# Mutational analysis of a nanobody designed against a ribonuclease P protein

The target is the ribonuclease P protein component of a Marinimicrobia bacterium.

Target sequence: MKASKSLYFRDLSFKYSKSSRPEMGLIVSKKYGNAVQRNLFKRRCRSIFKSIIVDRAIGCALVVRPKKRGVTYISIKESFNSIYDKLSN

Starting nanobody, numbered sequentially along the chain: QVQLVETGGGLVQAGGSLRLSCATSGFPLRLFNLGWYRQAPGKERELVASISSDGSTNYADSVKGRFTISRDNAKNTISLEMNSLKPDDTAVYYCNIDDDDYDNVFNWGQGTQVTVSS

Modelled complex:
């Protein structure tokens, strides 16, 4: 089994490892916001994960947590691009 | 949704065996160190076995040689094989992560009762 790694950005934290298939878990506490806000964050993460990781055939396992309230779509995308760069090298 | 569901408990005579299972969902199990914990009446919950993301295991002295923890990352399960059970092993057994960065992040499940009669 491969050891997992942690990576911390301004607005998100990741735990990750290389894997044969892409997988993601989302941990969004009630402190992040109400159900609508939490679900919006999760939907954005799933969409971005699909486009940056799954569609590019990157094999990895990820867990994503927001580090603060009100994380923007652009911030999520930038963070996933950074993960992609680390995994593709 | 993140879930951890324990099964496999029951009533067993001393010297007997049980196999506990923990079904996980909502997160990639392979990323985490996991443990089996137990709580006897009137006692604090204690870690009895752990298995790291790289497969390394550790055991409490009271169960070493009798319990075996294992994981199946493809099936999202961890298991505890319990042999040579003693009345002192009677407790509710729980699975959860054993990872400092995620302390108190995963809710405790209902657990599964193990009762060892003499």
């Amino acid at each position: 089994m491969k050891a997992s790694k942690s990576l911390y950005f301004r607005d998100l934290s990741f735990k990750y490892s290389k894997s044969s298939r892409p997988e993601m878990g989302l941990i969004v506490s009630k402190k992040y916001g109400n159900a609508v806000q939490r679900n919006l964050f999760k939907r954005r993460c799933r969409s971005i994960f699909k486009s940056i990781i799954v569609d590019r055939a990157i094999g990895c396992a990820l867990v994503v947590r927001p580090k603060k309230r009100g994380v923007t779509y652009i911030s999520i995308k930038e963070s996933f691009n950074s993960i992609y760069d680390k995994l593709s090298n | 949704q993140v879930q951890l569901v324990e099964t496999g408990g029951g009533l067993v005579q001393a010297g007997g065996s049980l196999r506990l299972s923990c079904a996980t969902s909502g997160f990639p199990l392979r990323l985490f160190n996991l443990g089996w914990y137990r709580q006897a009446p009137g006692k604090e919950r204690e870690l009895v076995a752990s298995i790291s993301s790289d497969g390394s295991t550790n055991y409490a002295d009271s169960v070493k040689g009798r319990f075996t923890i294992s994981r199946d990352n493809a099936k999202n399960t961890i298991s505890l094989e319990m042999n040579s059970l003693k009345p002192d092993d009677t407790a509710v057994y729980y699975c959860n992560i054993d990872d400092d960065d995620y302390d108190n992040v995963f809710n405790w499940g209902q657990g599964t009762q193990v009762t060892v009669s003499s």

All structures and binding outcomes described here come from computation, and none has been measured.

## 1. L31S

The L31S mutant looks like a large step backward in predicted binding. In the starting design, the first reference, CDR1 residue Leu31 lies against target Ser4, Lys15, Tyr16, Ser17, Ala61, Leu62 and Val63, and its backbone hydrogen-bonds to Ser4. The mutant cannot be placed reliably, probably because serine is too small and polar to fill this site.

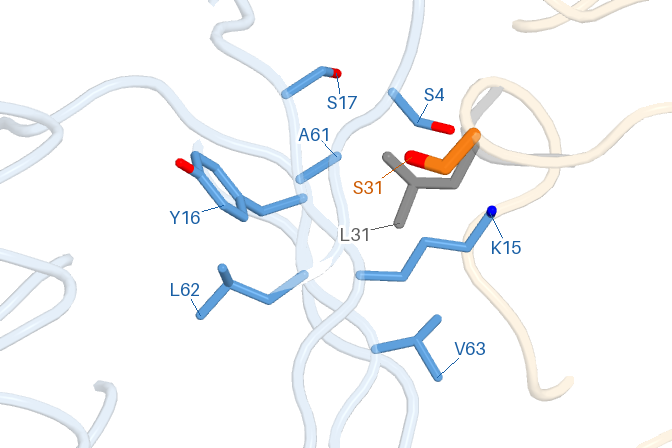
L31S overlaid on the reference complex, with the old side chain gray, the new one orange and target residues, including Ser4, Lys15 and Val63, blue. The close-ups each come from a single predicted structure, whose polar contacts are dashed; the description keeps to bonds found in a majority of the models.

## 2. F27S/L31Q

In this binder, F27S/L31Q sharply reduces predicted binding, and no dependable complex emerges. Phe27 in CDR1 only grazes target Gly25 and Val63, so burying a polar amide in place of Leu31 is the likelier cause, although the mutations are not separated.

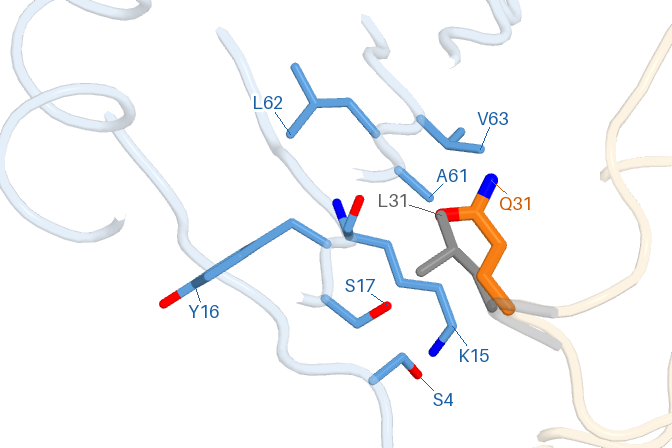
L31Q overlaid on the reference complex near target Ser4, Lys15 and Val63.

## 3. L31P/S53D

The sequence containing L31P/S53D is predicted to bind more loosely, and its placement is uncertain. Proline constrains the backbone and lacks leucine's reach, while aspartate adds charge where CDR2 residue Ser53 brushes the target's N-terminus. Either could contribute.

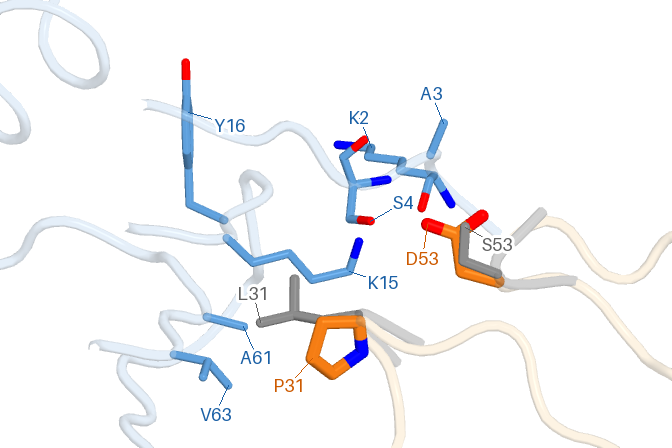
L31P/S53D overlaid on the reference complex near target Lys2, Ser4 and Val63.

## 4. F32K

Once F32K is introduced, the modelled interaction weakens greatly, leaving no trustworthy binding geometry. Phe32 in CDR1 rests on target Lys15 and Val63. Lysine would put positive charge beside another lysine and a hydrophobic valine, a plausible mismatch with both.

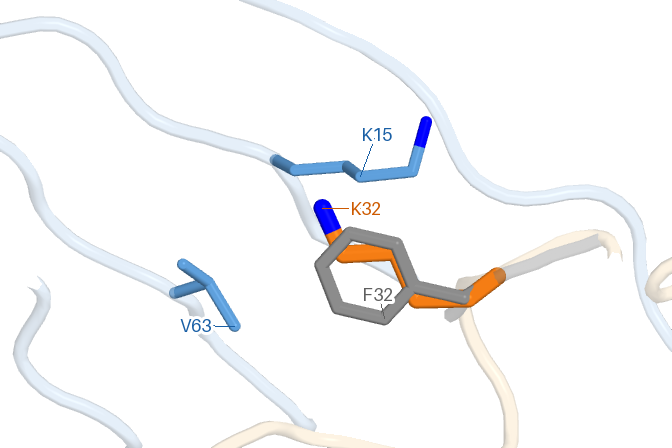
F32K overlaid on the reference complex beside target Lys15 and Val63.

## 5. S53N

For S53N, the prediction is that binding is essentially flat. Where serine scarcely meets the target's N-terminus, asparagine contacts target Ala3 and hydrogen-bonds to Ser4. These contacts bring no evident gain, and the reference stands.

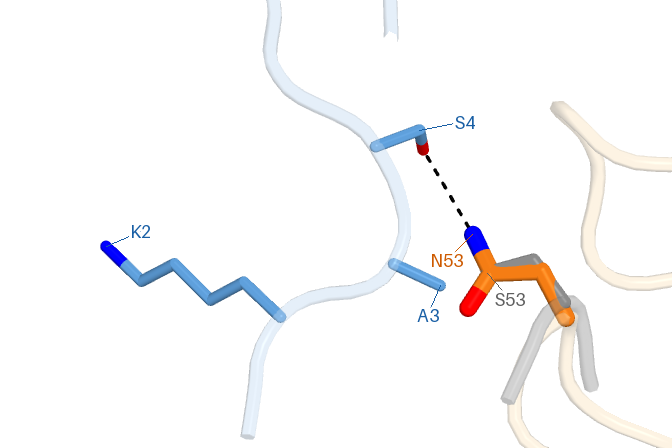
S53N beside target Lys2, Ala3 and Ser4.

## 6. F32I

Once F32I is introduced, the nanobody becomes a much tighter binder in the model. Isoleucine keeps the contacts with target Lys15 and Val63 and adds Ile27. Binder Val2 and Phe27 also reach Ile27, and binder Ser53 hydrogen-bonds to the target's Ser4 backbone. Binder Pro28 gives up target Met24 and Ala61, and binder Arg30 also leaves Ala61.

The compact, branched side chain seems to let a hydrophobic cluster close around target Ile27. This design becomes the reference.

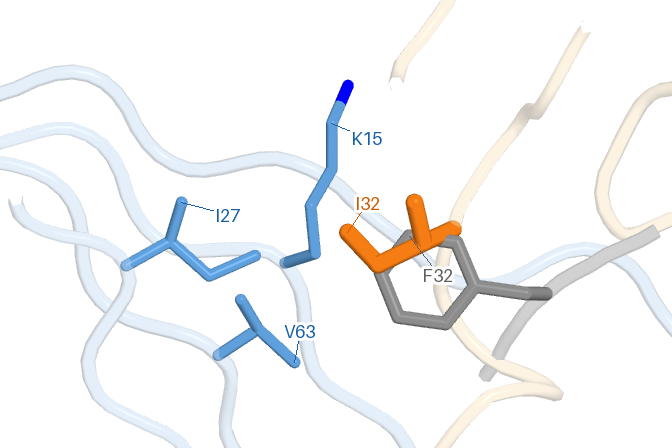
F32I among target Lys15, Ile27 and Val63.

## 7. L31I/D101M

The L31I/D101M mutant looks like a major setback for predicted binding. Ile31 keeps most of leucine's contacts but loses target Tyr16. In CDR3, Met101 still touches target Tyr8 but lacks aspartate's hydrogen bond to Ser13. Binder Val2 and Phe27 also leave target Ile27, and neither mutation can be blamed alone.

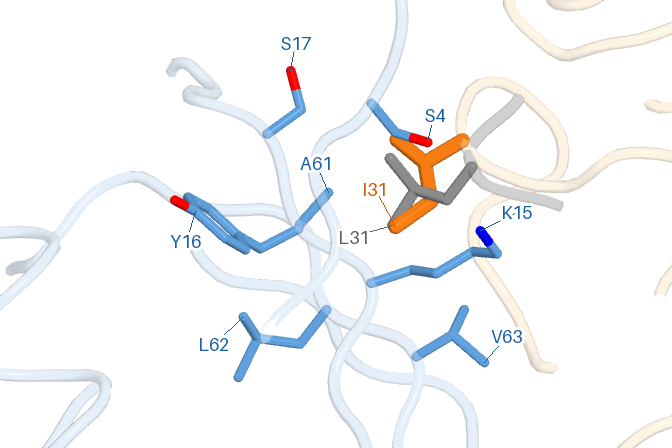
L31I near target Lys15, Tyr16 and Val63.

## 8. P28S

In this binder, P28S greatly reduces expected binding, and the model finds no convincing arrangement. Pro28 sits against target Glu23 and Val63. Serine removes both a nonpolar surface and a backbone restraint that may shape CDR1.

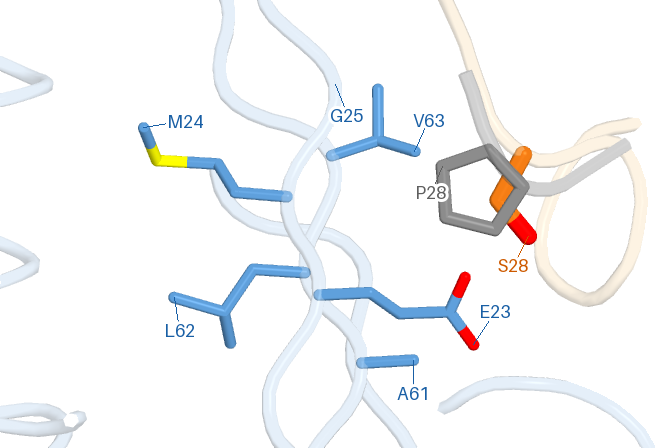
P28S overlaid on the reference complex near target Glu23 and Val63.

## 9. L34M

The sequence containing L34M is computed to bind more loosely. Neither residue at this CDR1 position makes lasting contact with the target, yet the nanobody shifts. Its Val2 and Phe27 leave target Ile27 and its Ser53 loses the bond to the target's Ser4 backbone, although its Arg30 gains one to target Ser19. The effect is presumably indirect, through the nanobody's internal packing.

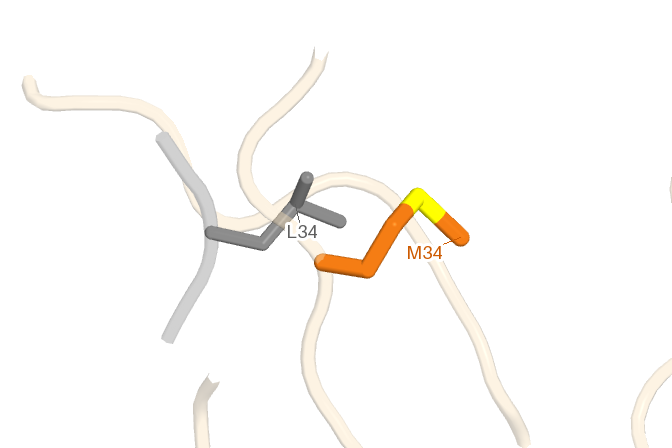
L34M, with no target residue close enough to be drawn.

## 10. F106N

Once F106N is introduced, the predicted interaction weakens severely. Phe106 in CDR3 covers target Ile27, Val28 and Ser29, whereas asparagine only skims Ser29, Lys30 and Lys31. Binder Phe27 also loses target Ile27, suggesting that the large nonpolar ring supports the wider cluster.

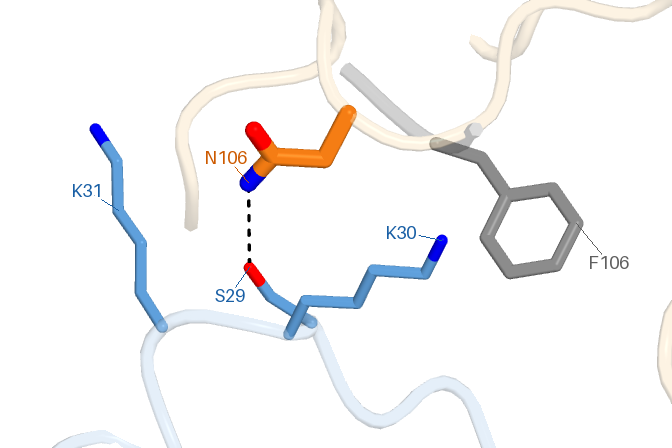
F106N near target Ser29, Lys30 and Lys31, with the old binder overlaid on the new complex.

## 11. L31M/N104Q

The call for L31M/N104Q is that predicted binding is down. Met31 retains leucine's packing and adds target Ser17, but the backbone hydrogen bond to Ser4 disappears. In CDR3, Asn104 contacts target Lys31 and bonds through its backbone to Arg65, while the longer glutamine merely grazes Lys30. Binder Pro28 also loses target Glu23 and Val63, so several losses may contribute.

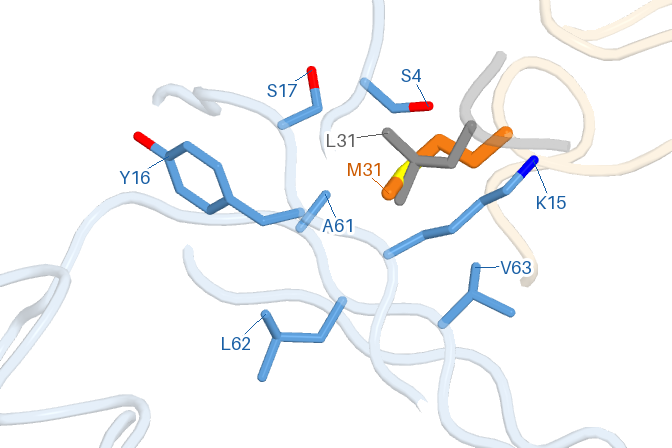
L31M near target Ser4, Ser17 and Val63.

## 12. P28V

Once P28V is introduced, the nanobody is expected to be a much weaker binder, with no reliable placement. Valine is nonpolar and close to proline in size, so hydrophobicity alone seems insufficient beside target Glu23 and Val63. As with serine, the missing ring may be what matters.

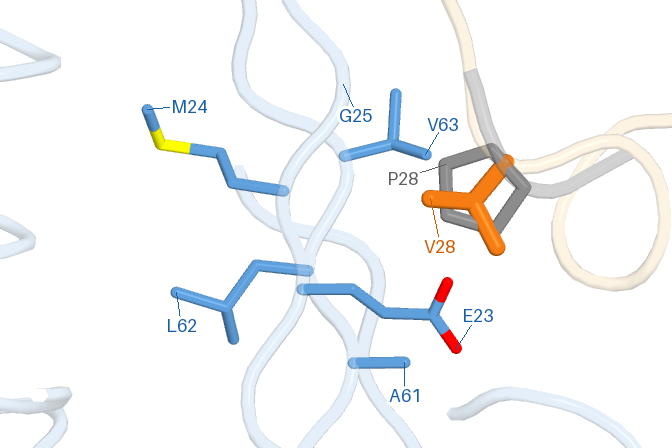
P28V overlaid on the reference complex near target Glu23 and Val63.

## 13. D54K/N107Y

The D54K/N107Y mutant looks like a step backward in the model. Asp54 in CDR2 touches target Ala3, and Asn107 in CDR3 lies against target Ser29 and Lys30, hydrogen-bonding to the latter's backbone. Neither replacement holds a contact, and the nanobody moves. Added positive charge near a lysine-rich target and the bulk of tyrosine are both possible causes.

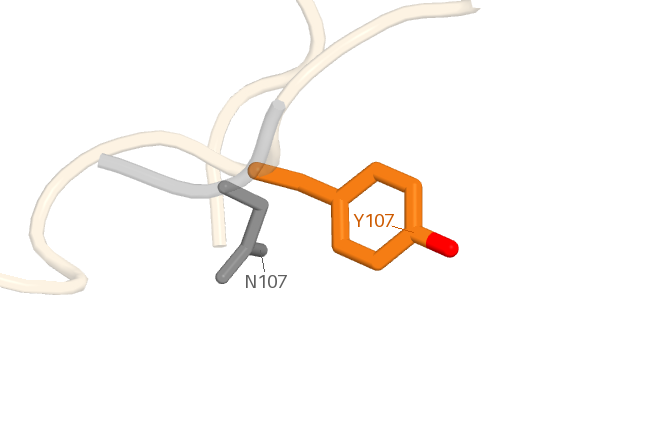
N107Y with the old binder overlaid on the new complex and no target residue close enough to be drawn.

## 14. I32F/N104G

In this binder, I32F/N104G strongly reduces predicted binding. The restored Phe32 touches target Lys15 and Val63 but not Ile27, which binder Val2, Phe27 and Ile97 also lose. This agrees with design 6, although glycine may add to the cost by abandoning Asn104's contacts with target Lys31 and Arg65.

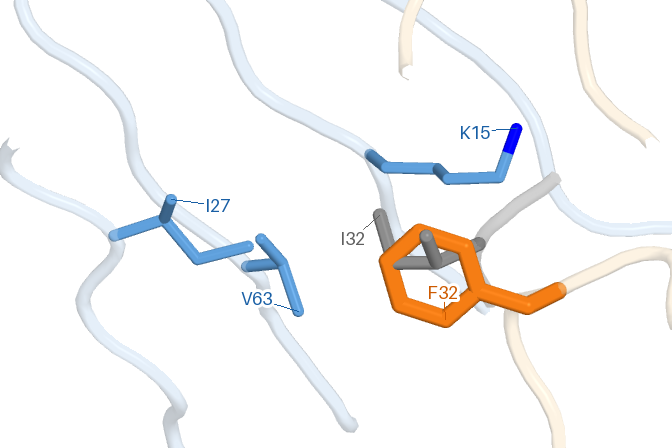
I32F among target Lys15, Ile27 and Val63.

## 15. P28M

The sequence containing P28M is predicted to bind far more loosely. Methionine keeps target Glu23 but trades Val63 for Ala61. The nanobody shifts, and its Leu31 and Ser53 lose hydrogen bonds to target Ser4. A long, flexible side chain apparently cannot reproduce the geometry that proline sets.

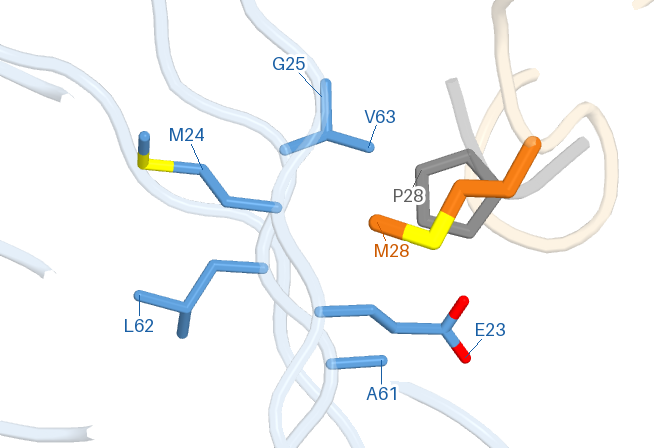
P28M near target Glu23, Ala61 and Val63.

## 16. L31I/N104T

Once L31I/N104T is introduced, the computed interaction weakens substantially. Ile31 again misses target Tyr16, while Thr104 keeps the backbone bond to target Arg65 but loses Lys31. Binder Phe27 leaves target Ile27. The repeated loss of Tyr16 suggests that leucine's branching fits better, though L31I is never tested alone.

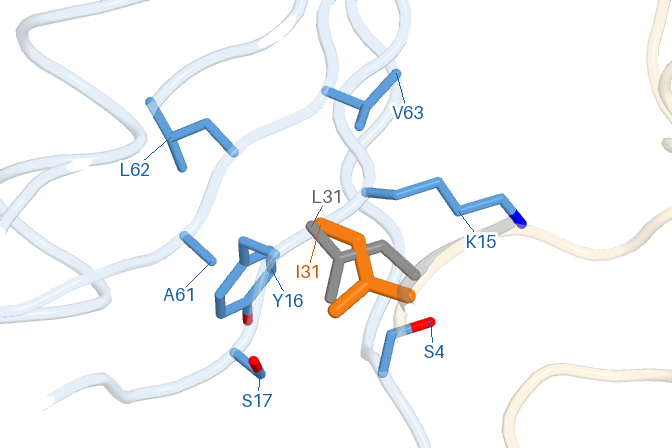
L31I near target Ser4, Tyr16 and Val63.

## 17. L31M/V105D

For L31M/V105D, predicted binding is sharply down. Met31 reproduces leucine's contacts, and CDR3 residue Asp105 touches target Lys31, whereas valine only brushes Ser29 and Arg65. These local changes do not explain the result. Elsewhere, binder Phe27, Ser53 and Asp54 lose contacts with target Ile27, Ser4 and Ala3, respectively.

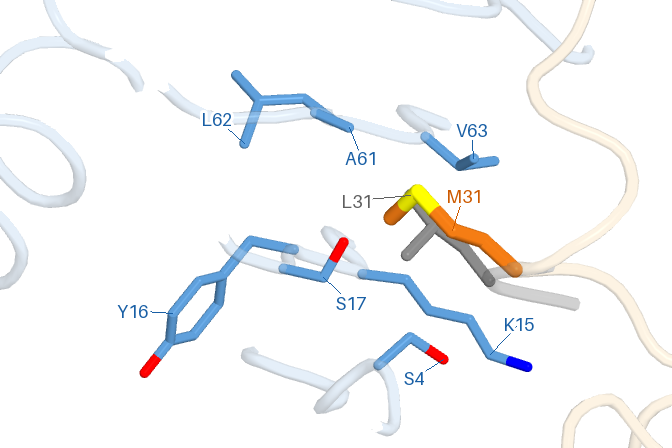
L31M near target Lys15, Tyr16 and Val63.

## 18. I97N/D101T

Once I97N/D101T is introduced, the nanobody becomes a far weaker binder in the prediction. In CDR3, Ile97 lies on target Ile27, and Asp101 engages target Tyr8 and Ser13. Both replacements disengage and the nanobody is repositioned. The pair removes a nonpolar contact and a hydrogen bond together, so their separate costs are unknown.

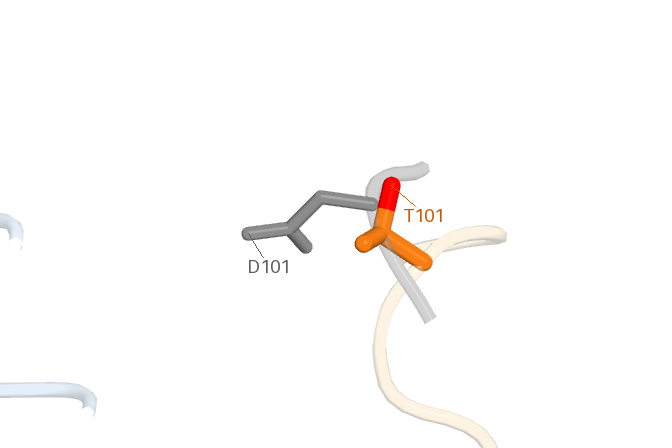
D101T with the old binder overlaid on the new complex and no target residue close enough to be drawn.

## 19. D99A/Y102G

The D99A/Y102G mutant looks like an improvement in predicted binding. Ala99 gives up aspartate's salt bridge with target Arg65, and Gly102 retains little of tyrosine's contact with target Lys67. Binder Asp103, however, gains a hydrogen bond to target Ser13. Smaller residues may let CDR3 settle more favorably, but neither mutation can be credited individually. This design becomes the reference.

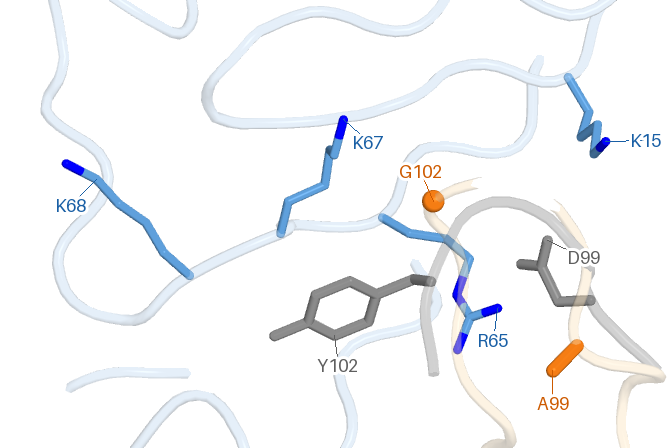
D99A/Y102G near target Lys15, Arg65 and Lys67.

## What the predictions favor

The best design carries F32I/D99A/Y102G. Its interface is modelled with confidence, and its predicted binding is far better than that of the starting nanobody.

Final sequence: QVQLVETGGGLVQAGGSLRLSCATSGFPLRLINLGWYRQAPGKERELVASISSDGSTNYADSVKGRFTISRDNAKNTISLEMNSLKPDDTAVYYCNIDADDGDNVFNWGQGTQVTVSS

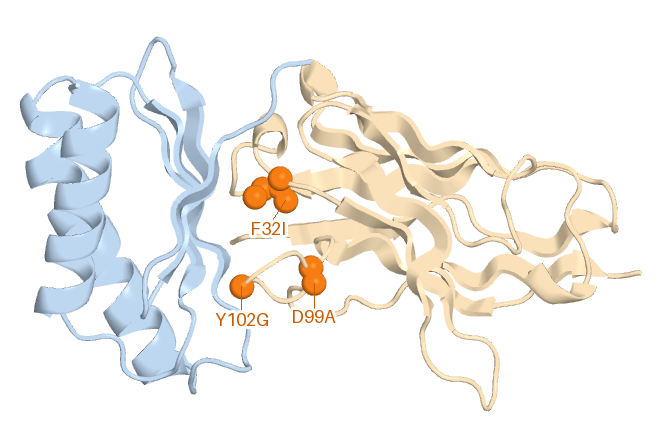
The final complex, with the target pale blue, the binder pale orange and side chains that differ from the start shown as orange spheres.

The predictions favor close nonpolar packing on the target's strands. In the binder, this means leucine at 31 against target Lys15, Tyr16 and Ala61 to Val63, proline at 28 beside target Glu23 and Val63, and isoleucine rather than phenylalanine or lysine at 32. Binder Val2, Phe27, Ile97 and Phe106 cover target Ile27.

Polar contacts surround this core. Binder Arg30 pairs with target Glu23, and binder Ser53 bonds to target Ser4. In CDR3, Asp100, Asp101 and Asp103 engage target Tyr8, Ser13, Lys15 and Arg65, while Asn104 and Asn107 bond to target Tyr32 and Lys30, respectively. Small residues at binder positions 99 and 102 are favored as a pair, even at the cost of a salt bridge.

The predictions argue against polar or charged residues at binder positions 31, 32 and 106, against replacing Pro28, and against assuming that a residue outside the interface, such as Leu34, is free to change.